Side-chain replacements in a minibinder against an HTH-type transcriptional regulator

The target was an HTH-type transcriptional regulator, or possibly one domain of it: MGDDNMNEVMREVLDSLAKIGKQWGIGESVGRVLGFLLFKSCPVTQREIEEGTGYSRGLISRSLGKLRKGPMIRVEREGREIRYSINTSLTESFGDLLKRFLADDIKPMIELLSTSLDKIGDAKVKETFTAMLHEYRKLKLAVLIFSRIMDELNMMPIDIEEGNVEEVAKNISVKIMR

The starting design was a minibinder of 66 residues: PPETPGERTVRRAESMVTALRNFVRIAELKRRIRDGSVSDEQREEYRFQLKIAQALAALAIGFGLQ

Predicted starting complex, target first:
């Protein structure tokens, strides 16, 4: 792949990530900065991000401010320089998302449904709430199991290679069952 | 206007689905990169696609954790 083709592919990827950032309301510049960091092999300074994206200092500063509040980038101090890189621990960040979904979304809905049942007089409404409670309890179980799987993966000291994936999966299954 | 609890739940569910789709894509691309029958040029194209899938997964997780 030639250098011109490589630069064009990189630009297309950054443009796509910018569109997604805009669509999701986190910002076009946030998406483009994240894409730039993904293509860099080492931590970079804000100046390097400004030069690589063409964005103003102010826009980059605001974008990095948003990114450093989340799990997507790593911020390192090297002397007086601050350097930014993409956070490579996607499985840890996904595990955090599962835990928040469980704590903030699933568990409160189960509590709401279960405490509401005693207050409902209409038999059809009560039946619907009971069905929803049952489904949310199944969802809770599924997310708990998945969160346990992610915790085990995040604690592994070595890479999972193609040749040992099935063995690792078996060991995790045994461990989360006990 | 602030996000409602229902809107937050939907956002997080969408974020999880998007992250999972890209994890599947990441696994498939890694398999193709290790395939001895692919050319060096094709392997480099898969490596770029892998970076895209990783970025999309990271954005989706960040969106859900917002």
């Amino acid at each position: 792949m030639g250098d011109d083709n490589m630069n064009e592919v990189m630009r297309e990827v950054l443009d796509s990530l910018a569109k997604i950032g805009k669509q999701w309301g986190i910002g076009e510049s946030v998406g483009r900065v994240l894409g730039f960091l993904l293509f860099k092999s080492c931590p970079v300074t804000q100046r390097e991000i400004e030069e690589g994206t063409g964005y103003s200092r102010g826009l980059i500063s605001r974008s990095l401010g948003k990114l450093r509040k989340g799990p997507m980038i790593r911020v390192e101090r090297e002397g007086r320089e601050i350097r930014y890189s993409i956070n490579t621990s996607l499985t840890e960040s996904f595990g955090d998302l599962l835990k928040r979904f469980l704590a903030d979304d699933i568990k409160p809905m189960i509590e709401l449904l279960s405490t509401s049942l005693d207050k409902i007089g209409d038999a059809k409404v009560k039946e619907t709430f009971t069905a929803m409670l049952h489904e949310y309890r199944k969802l809770k179980l599924a997310v708990l199991i998945f969160s346990r799987i992610m915790d085990e993966l995040n604690m592994m000291p070595i890479d999972i290679e193609e040749g040992n994936v099935e063995e690792v999966a078996k060991n995790i299954s045994v461990k989360i069952m006990r | 206007p602030p996000e409602t609890p229902g809107e937050r739940t939907v956002r997080r569910a969408e974020s999880m689905v998007t992250a999972l789709r890209n994890f599947v894509r990441i696994a498939e691309l890694k398999r193709r990169i290790r395939d001895g029958s692919v050319s060096d040029e094709q392997r480099e194209e898969y490596r770029f696609q892998l970076k895209i899938a990783q970025a999309l997964a990271a954005l989706a997780i960040g969106f859900g954790l917002q």

The structures and outcomes alike were computed rather than measured, so every effect on binding is a prediction drawn from a modelled interface.

1. The first replacement was Phe63Arg, near the end of the binder's second helix, where the phenylalanine lay against the target's Trp24 and Ile26. It was computed to be favorable, and this variant became the parent, the design on which further replacements were made. The arginine still touched Trp24, and binder Gln66 took up the contact with Ile26, although binder Leu56 lost target Leu17. A flexible chain with a polar tip may have suited this spot better than a rigid ring.

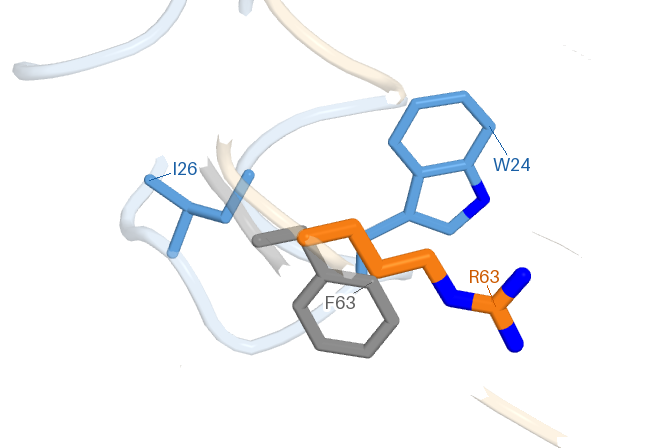
Phe63Arg is shown with the old side chain in gray, the new one in orange, and target residues Trp24 and Ile26 in blue. Throughout, dashed lines are the polar contacts of just the one model drawn; the text counts only contacts that most of the models share.

2. Thr9Ile and Phe23Tyr came together in the first helix. Thr9 had touched the target's Phe101 and hydrogen-bonded to Asp105, while Phe23 had rested on target Leu90 and Phe94. The pair was computed to be unfavorable and was dropped. Tyr23 added a hydrogen bond to the Leu90 backbone, and binder Arg31 gained a salt bridge to target Glu162, but Ile9 made no hydrogen bonds to Asp105. Losing the threonine hydroxyl was a plausible cost, though neither replacement was tested alone.

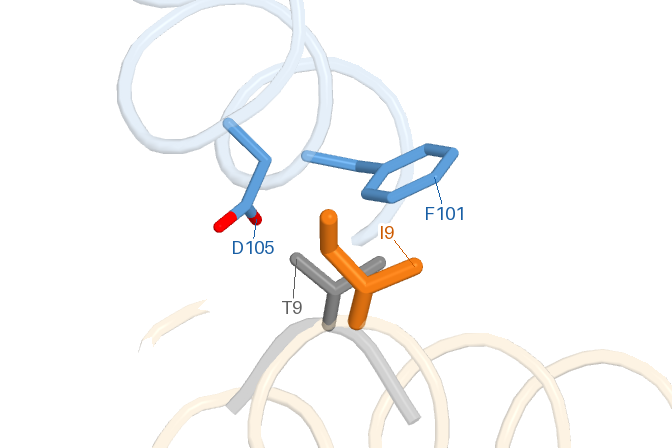
Thr9Ile is shown beside target residues Phe101 and Asp105.

3. Ile61Val shortened a second-helix residue that sat against the target's Ser93 and Phe94. The computed effect was unfavorable, so Ile61 stayed. Valine reached Ser93 but no longer Phe94, which suggested that isoleucine's extra carbon helped fill the space beside that ring.

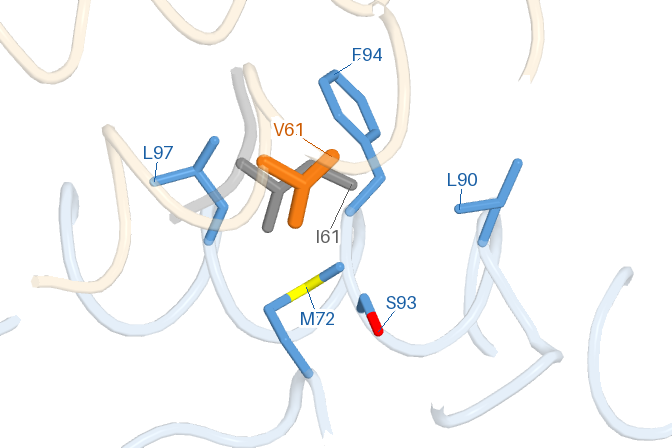
Ile61Val is shown among target residues Met72, Leu90, Ser93, Phe94 and Leu97.

4. Ala19Ile enlarged a first-helix residue that also touched the target's Phe94. It was computed to be about neutral, and the parent was kept. Isoleucine met the same ring, with a few shifts elsewhere, including a hydrogen bond from binder Lys51 to the backbone of target Leu38. There appeared to be room for the larger side chain, but little reward for it alone.

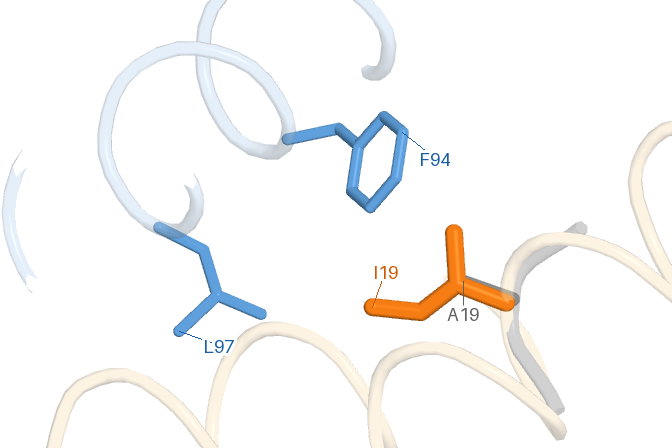
Ala19Ile is shown with target residues Phe94 and Leu97.

5. In the second helix, Ala60Tyr put an aromatic ring where a methyl group had met the target's Trp24. This variant was computed to be unfavorable and was set aside. Tyrosine found no partner beyond Trp24, and binder Gln66 lost its contact with target Ile26. The added bulk probably disturbed the way the end of the binder settled against the target.

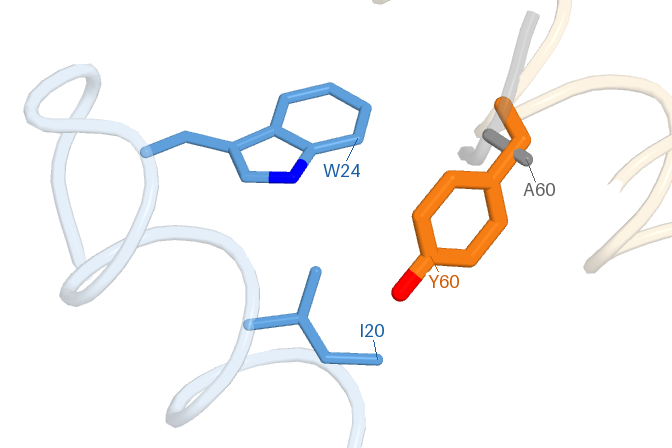
Ala60Tyr is shown next to target residues Ile20 and Trp24.

6. Arg12Tyr replaced a first-helix arginine that formed salt bridges with the target's Asp104 and Asp105 and lay against Phe101 and the like-charged Arg100. The prediction was unfavorable, and Arg12 remained. Tyrosine touched all of these, along with Leu97, and hydrogen-bonded to Asp104, but the salt bridges were gone and binder Thr9 lost its packing. Pairing with the acidic residues seemed to matter more than relieving any repulsion from Arg100.

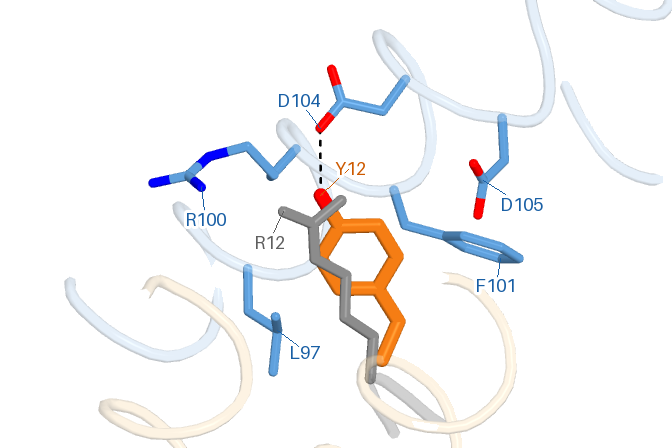
Arg12Tyr is shown with target residues Leu97, Arg100, Phe101, Asp104 and Asp105.

7. Ala60Leu placed a branched aliphatic side chain at the alanine facing the target's Trp24. It was computed to be strongly unfavorable and was discarded. The binder could not be placed reliably on the target, so there were no new contacts to interpret. Taken with the tyrosine result, this suggested that the helix approached Trp24 too closely to accept a large residue here.

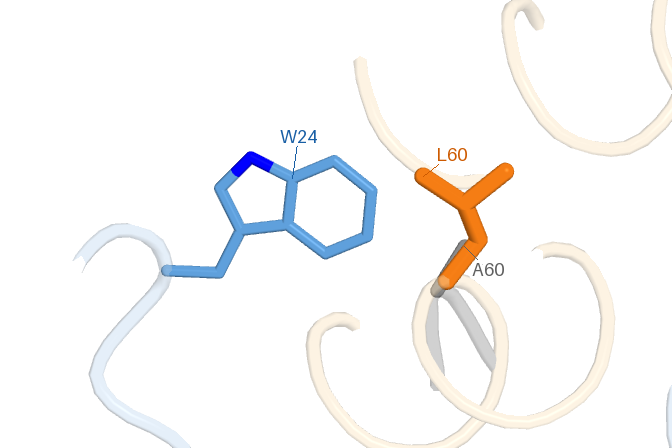
Ala60Leu is shown with target residue Trp24.

8. Arg63Val exchanged the arginine lying on the target's Trp24 for a short hydrophobic residue. Predicted binding was essentially unchanged, and the parent kept Arg63. Valine touched both Trp24 and Ile26, as the original phenylalanine had. The earlier gain at this position therefore probably owed more to removing the ring than to adding a positive charge.

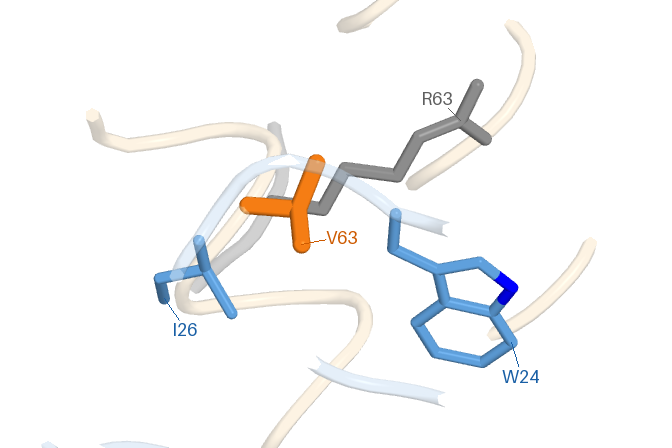
Arg63Val is shown beside target residues Trp24 and Ile26.

9. Met16Ile was combined with Ala19Ile in the first helix. Met16 had lain across the target's Phe94, Leu97 and Phe101, and Ala19 against Phe94. Together they were computed to be favorable, and both entered the parent. Ile16 kept the methionine's partners and added Leu98, while Ile19 stayed on Phe94. Because Ala19Ile alone had been neutral, the gain likely came from a fuller hydrophobic fit at position 16, by itself or in concert with Ile19.

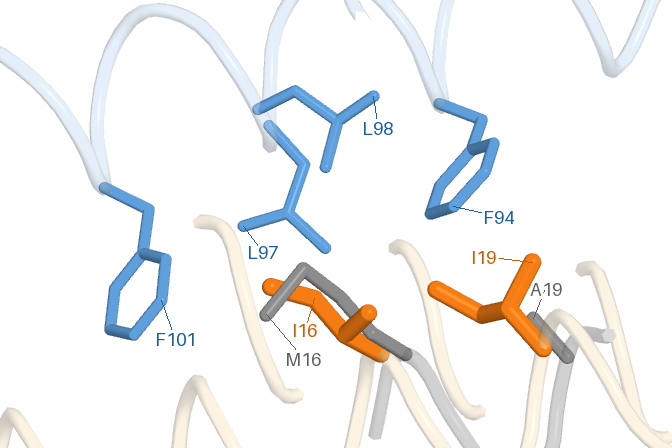
Met16Ile and Ala19Ile are shown with target residues Phe94, Leu97, Leu98 and Phe101.

10. Thr9Arg and Leu56Phe changed one residue in each helix. Thr9 had contacted the target's Phe101 and hydrogen-bonded to Asp105, and Leu56 had touched target Leu17. The combination came out as unfavorable in the calculation, and neither replacement was kept. Phe56 added a contact with target Ile20, whereas Arg9 lost Phe101 and the hydrogen bond, touching Asp105 without forming a salt bridge. Either those losses or crowding by the new ring could have been responsible.

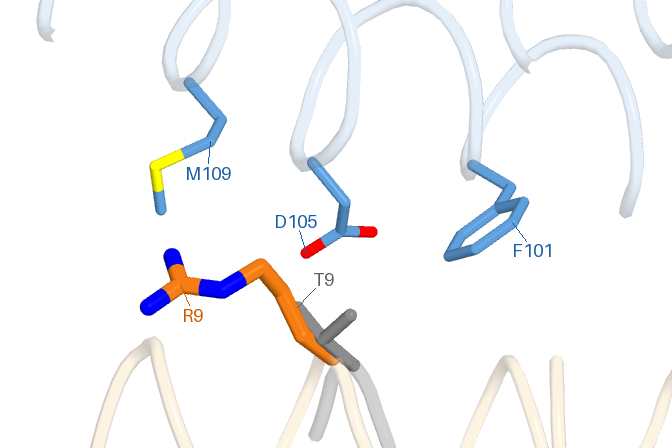
Thr9Arg is shown near target residues Phe101, Asp105 and Met109.

11. Arg8Asn and Thr9Phe altered neighbors in the first helix. Arg8 had hydrogen-bonded to the backbone of target Asp104 and formed a salt bridge with Asp105, which was also Thr9's hydrogen-bond partner. This pair was computed to be unfavorable, leaving the parent as it was. Phe9 reached farther, to target Tyr136 and Leu139, but lacked the hydrogen bond, and Asn8 only grazed Asp105. The added hydrophobic contact apparently did not repay the polar losses, although the two replacements could not be judged separately.

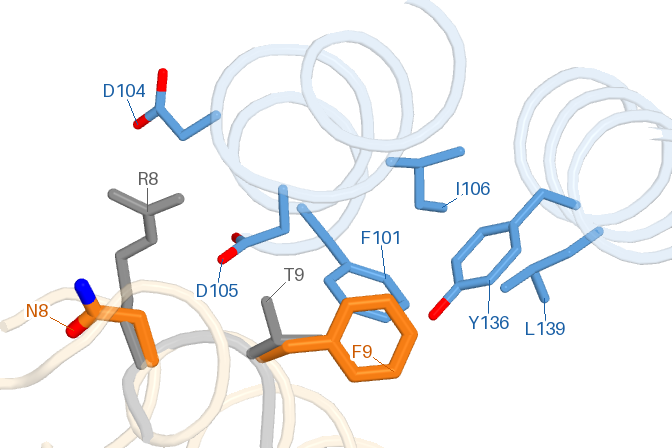
Arg8Asn and Thr9Phe are shown with target residues including Phe101, Asp104, Asp105, Tyr136 and Leu139.

12. Leu59Met changed a second-helix residue surrounded by the target's Leu17, Ile20, Trp24, Ile26 and Leu34. The computed effect was favorable, and Met59 was carried forward. Methionine held all those contacts and extended to target Met72, while binder Ala58 came against target Leu90. Its longer, unbranched chain probably followed the shape of this hydrophobic pocket more easily.

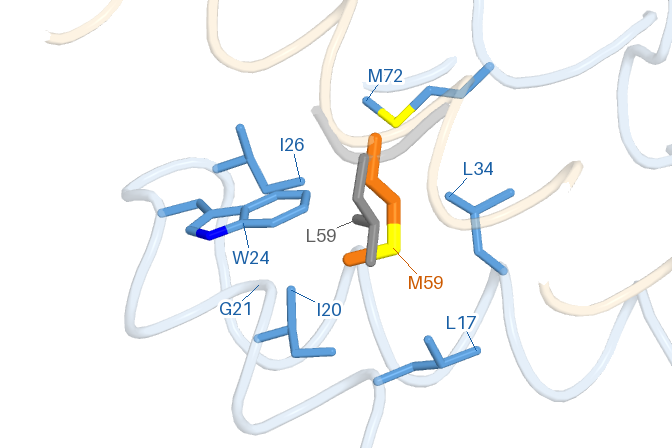
Leu59Met is shown among target residues including Leu17, Ile20, Trp24, Ile26, Leu34 and Met72.

13. One helical turn along, Gly62Val added a side chain where glycine had scarcely reached the target's Ile26, Pro71 and Met72. Computed to be favorable, this variant became the parent. Valine settled against Ile26 and Met72, and among other shifts, binder Lys51 gained a hydrogen bond to target Ser41. The valine likely filled an empty hydrophobic space, and removing a glycine may also have steadied the helix.

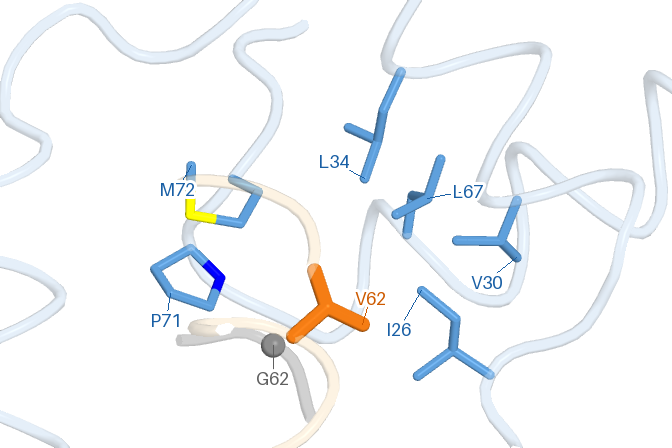
Gly62Val is shown with target residues Ile26, Val30, Leu34, Leu67, Pro71 and Met72.

14. Ala13Gly removed a first-helix methyl group that only brushed the target's Phe101. It made no appreciable computed difference, and Ala13 was retained. Glycine was just as marginal a partner for Phe101, while elsewhere binder Arg31 came to touch target Glu162. The methyl group seemed to contribute little to the interface.

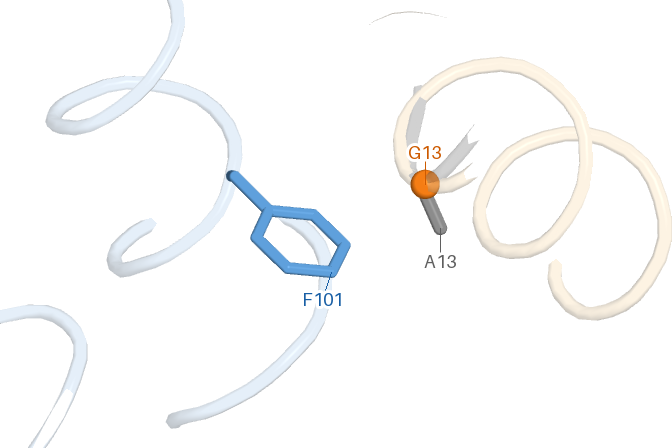
Ala13Gly is shown beside target residue Phe101.

15. Ile19Tyr was paired with Phe48His. Ile19 had touched the target's Phe94, and Phe48, in the second helix, had nestled against target Val9, Val13 and Phe39. The result was computed to be unfavorable, and both were dropped. His48 kept only Val9, and although Tyr19 stayed on Phe94, binder Phe23 lost both Phe94 and Leu90. The smaller, more polar histidine may have covered its patch poorly, or the tyrosine may have displaced Phe23, or both.

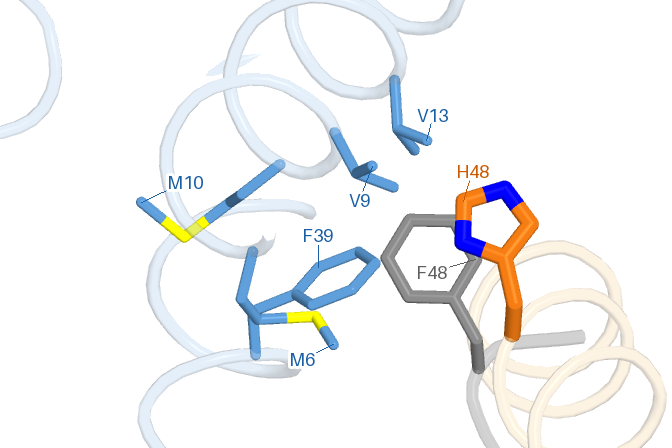
Phe48His is shown with target residues Met6, Val9, Met10, Val13 and Phe39.

16. Leu65Asn put a polar residue at the end of the second helix, where leucine had touched the target's Pro71, Leu97 and Arg100 and made a backbone hydrogen bond to Arg100. The variant was computed to be about level with the parent, so Leu65 stayed. Asparagine gave up the packing but kept the backbone bond and added a side-chain hydrogen bond to Arg100. The polar gain may have roughly offset the hydrophobic loss.

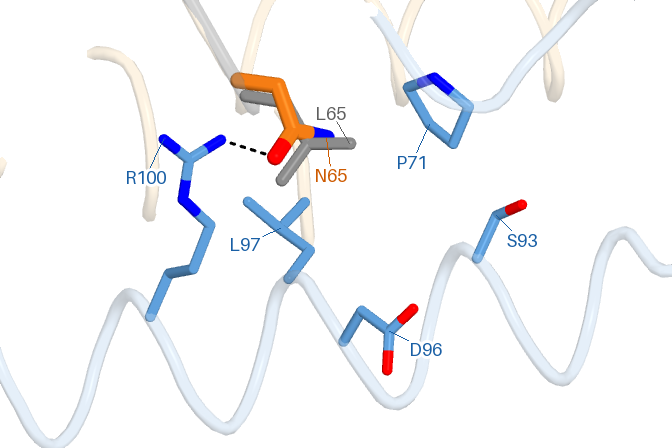
Leu65Asn is shown with target residues Pro71, Ser93, Asp96, Leu97 and Arg100.

The best design overall was variant 13, which carried Met16Ile, Ala19Ile, Leu59Met, Gly62Val and Phe63Arg. Its interface was modelled with confidence and was computed to be far more favorable than that of the starting design.

Its sequence was: PPETPGERTVRRAESIVTILRNFVRIAELKRRIRDGSVSDEQREEYRFQLKIAQALAAMAIVRGLQ

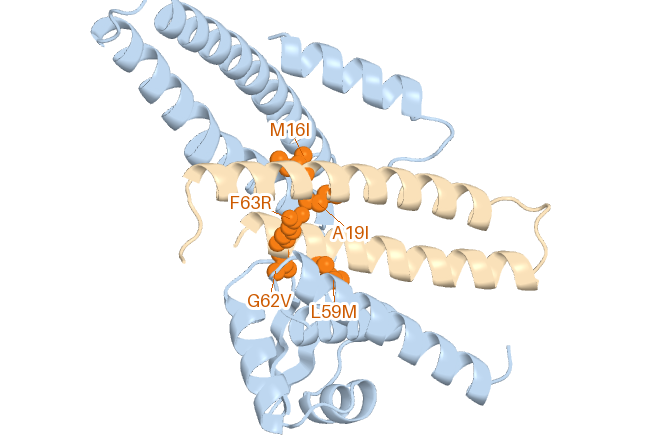
The whole final complex is shown with the target in pale blue, the binder in pale orange, and the side chains that differ from the start as orange spheres.

Against this target, the predictions favored closely fitted hydrophobic side chains on both helices. On the second helix, that meant a flexible methionine at 59 in the pocket around target Leu17, Trp24 and Leu34, a valine at 62 against target Ile26 and Met72, and isoleucine rather than valine at 61. On the first, it meant isoleucines at 16 and 19 on the target surface running from Phe94 to Phe101. Binder Phe23 and Phe48 covered further hydrophobic patches, though each was varied only alongside another replacement.

At the target's acidic Asp104 and Asp105, the predictions favored positive charge and hydrogen-bond donors. The case was clearest for binder Arg12, while support for Arg8 and Thr9 came only from paired replacements. Other binder positions were more forgiving, since 13 accepted glycine, 65 accepted asparagine, and 63 did about as well with valine as with arginine.

The predictions went against large residues at binder position 60, where alanine fitted beside target Trp24, against phenylalanine at 63, and against variants that traded polar bonds to the acidic pair for more hydrophobic contact.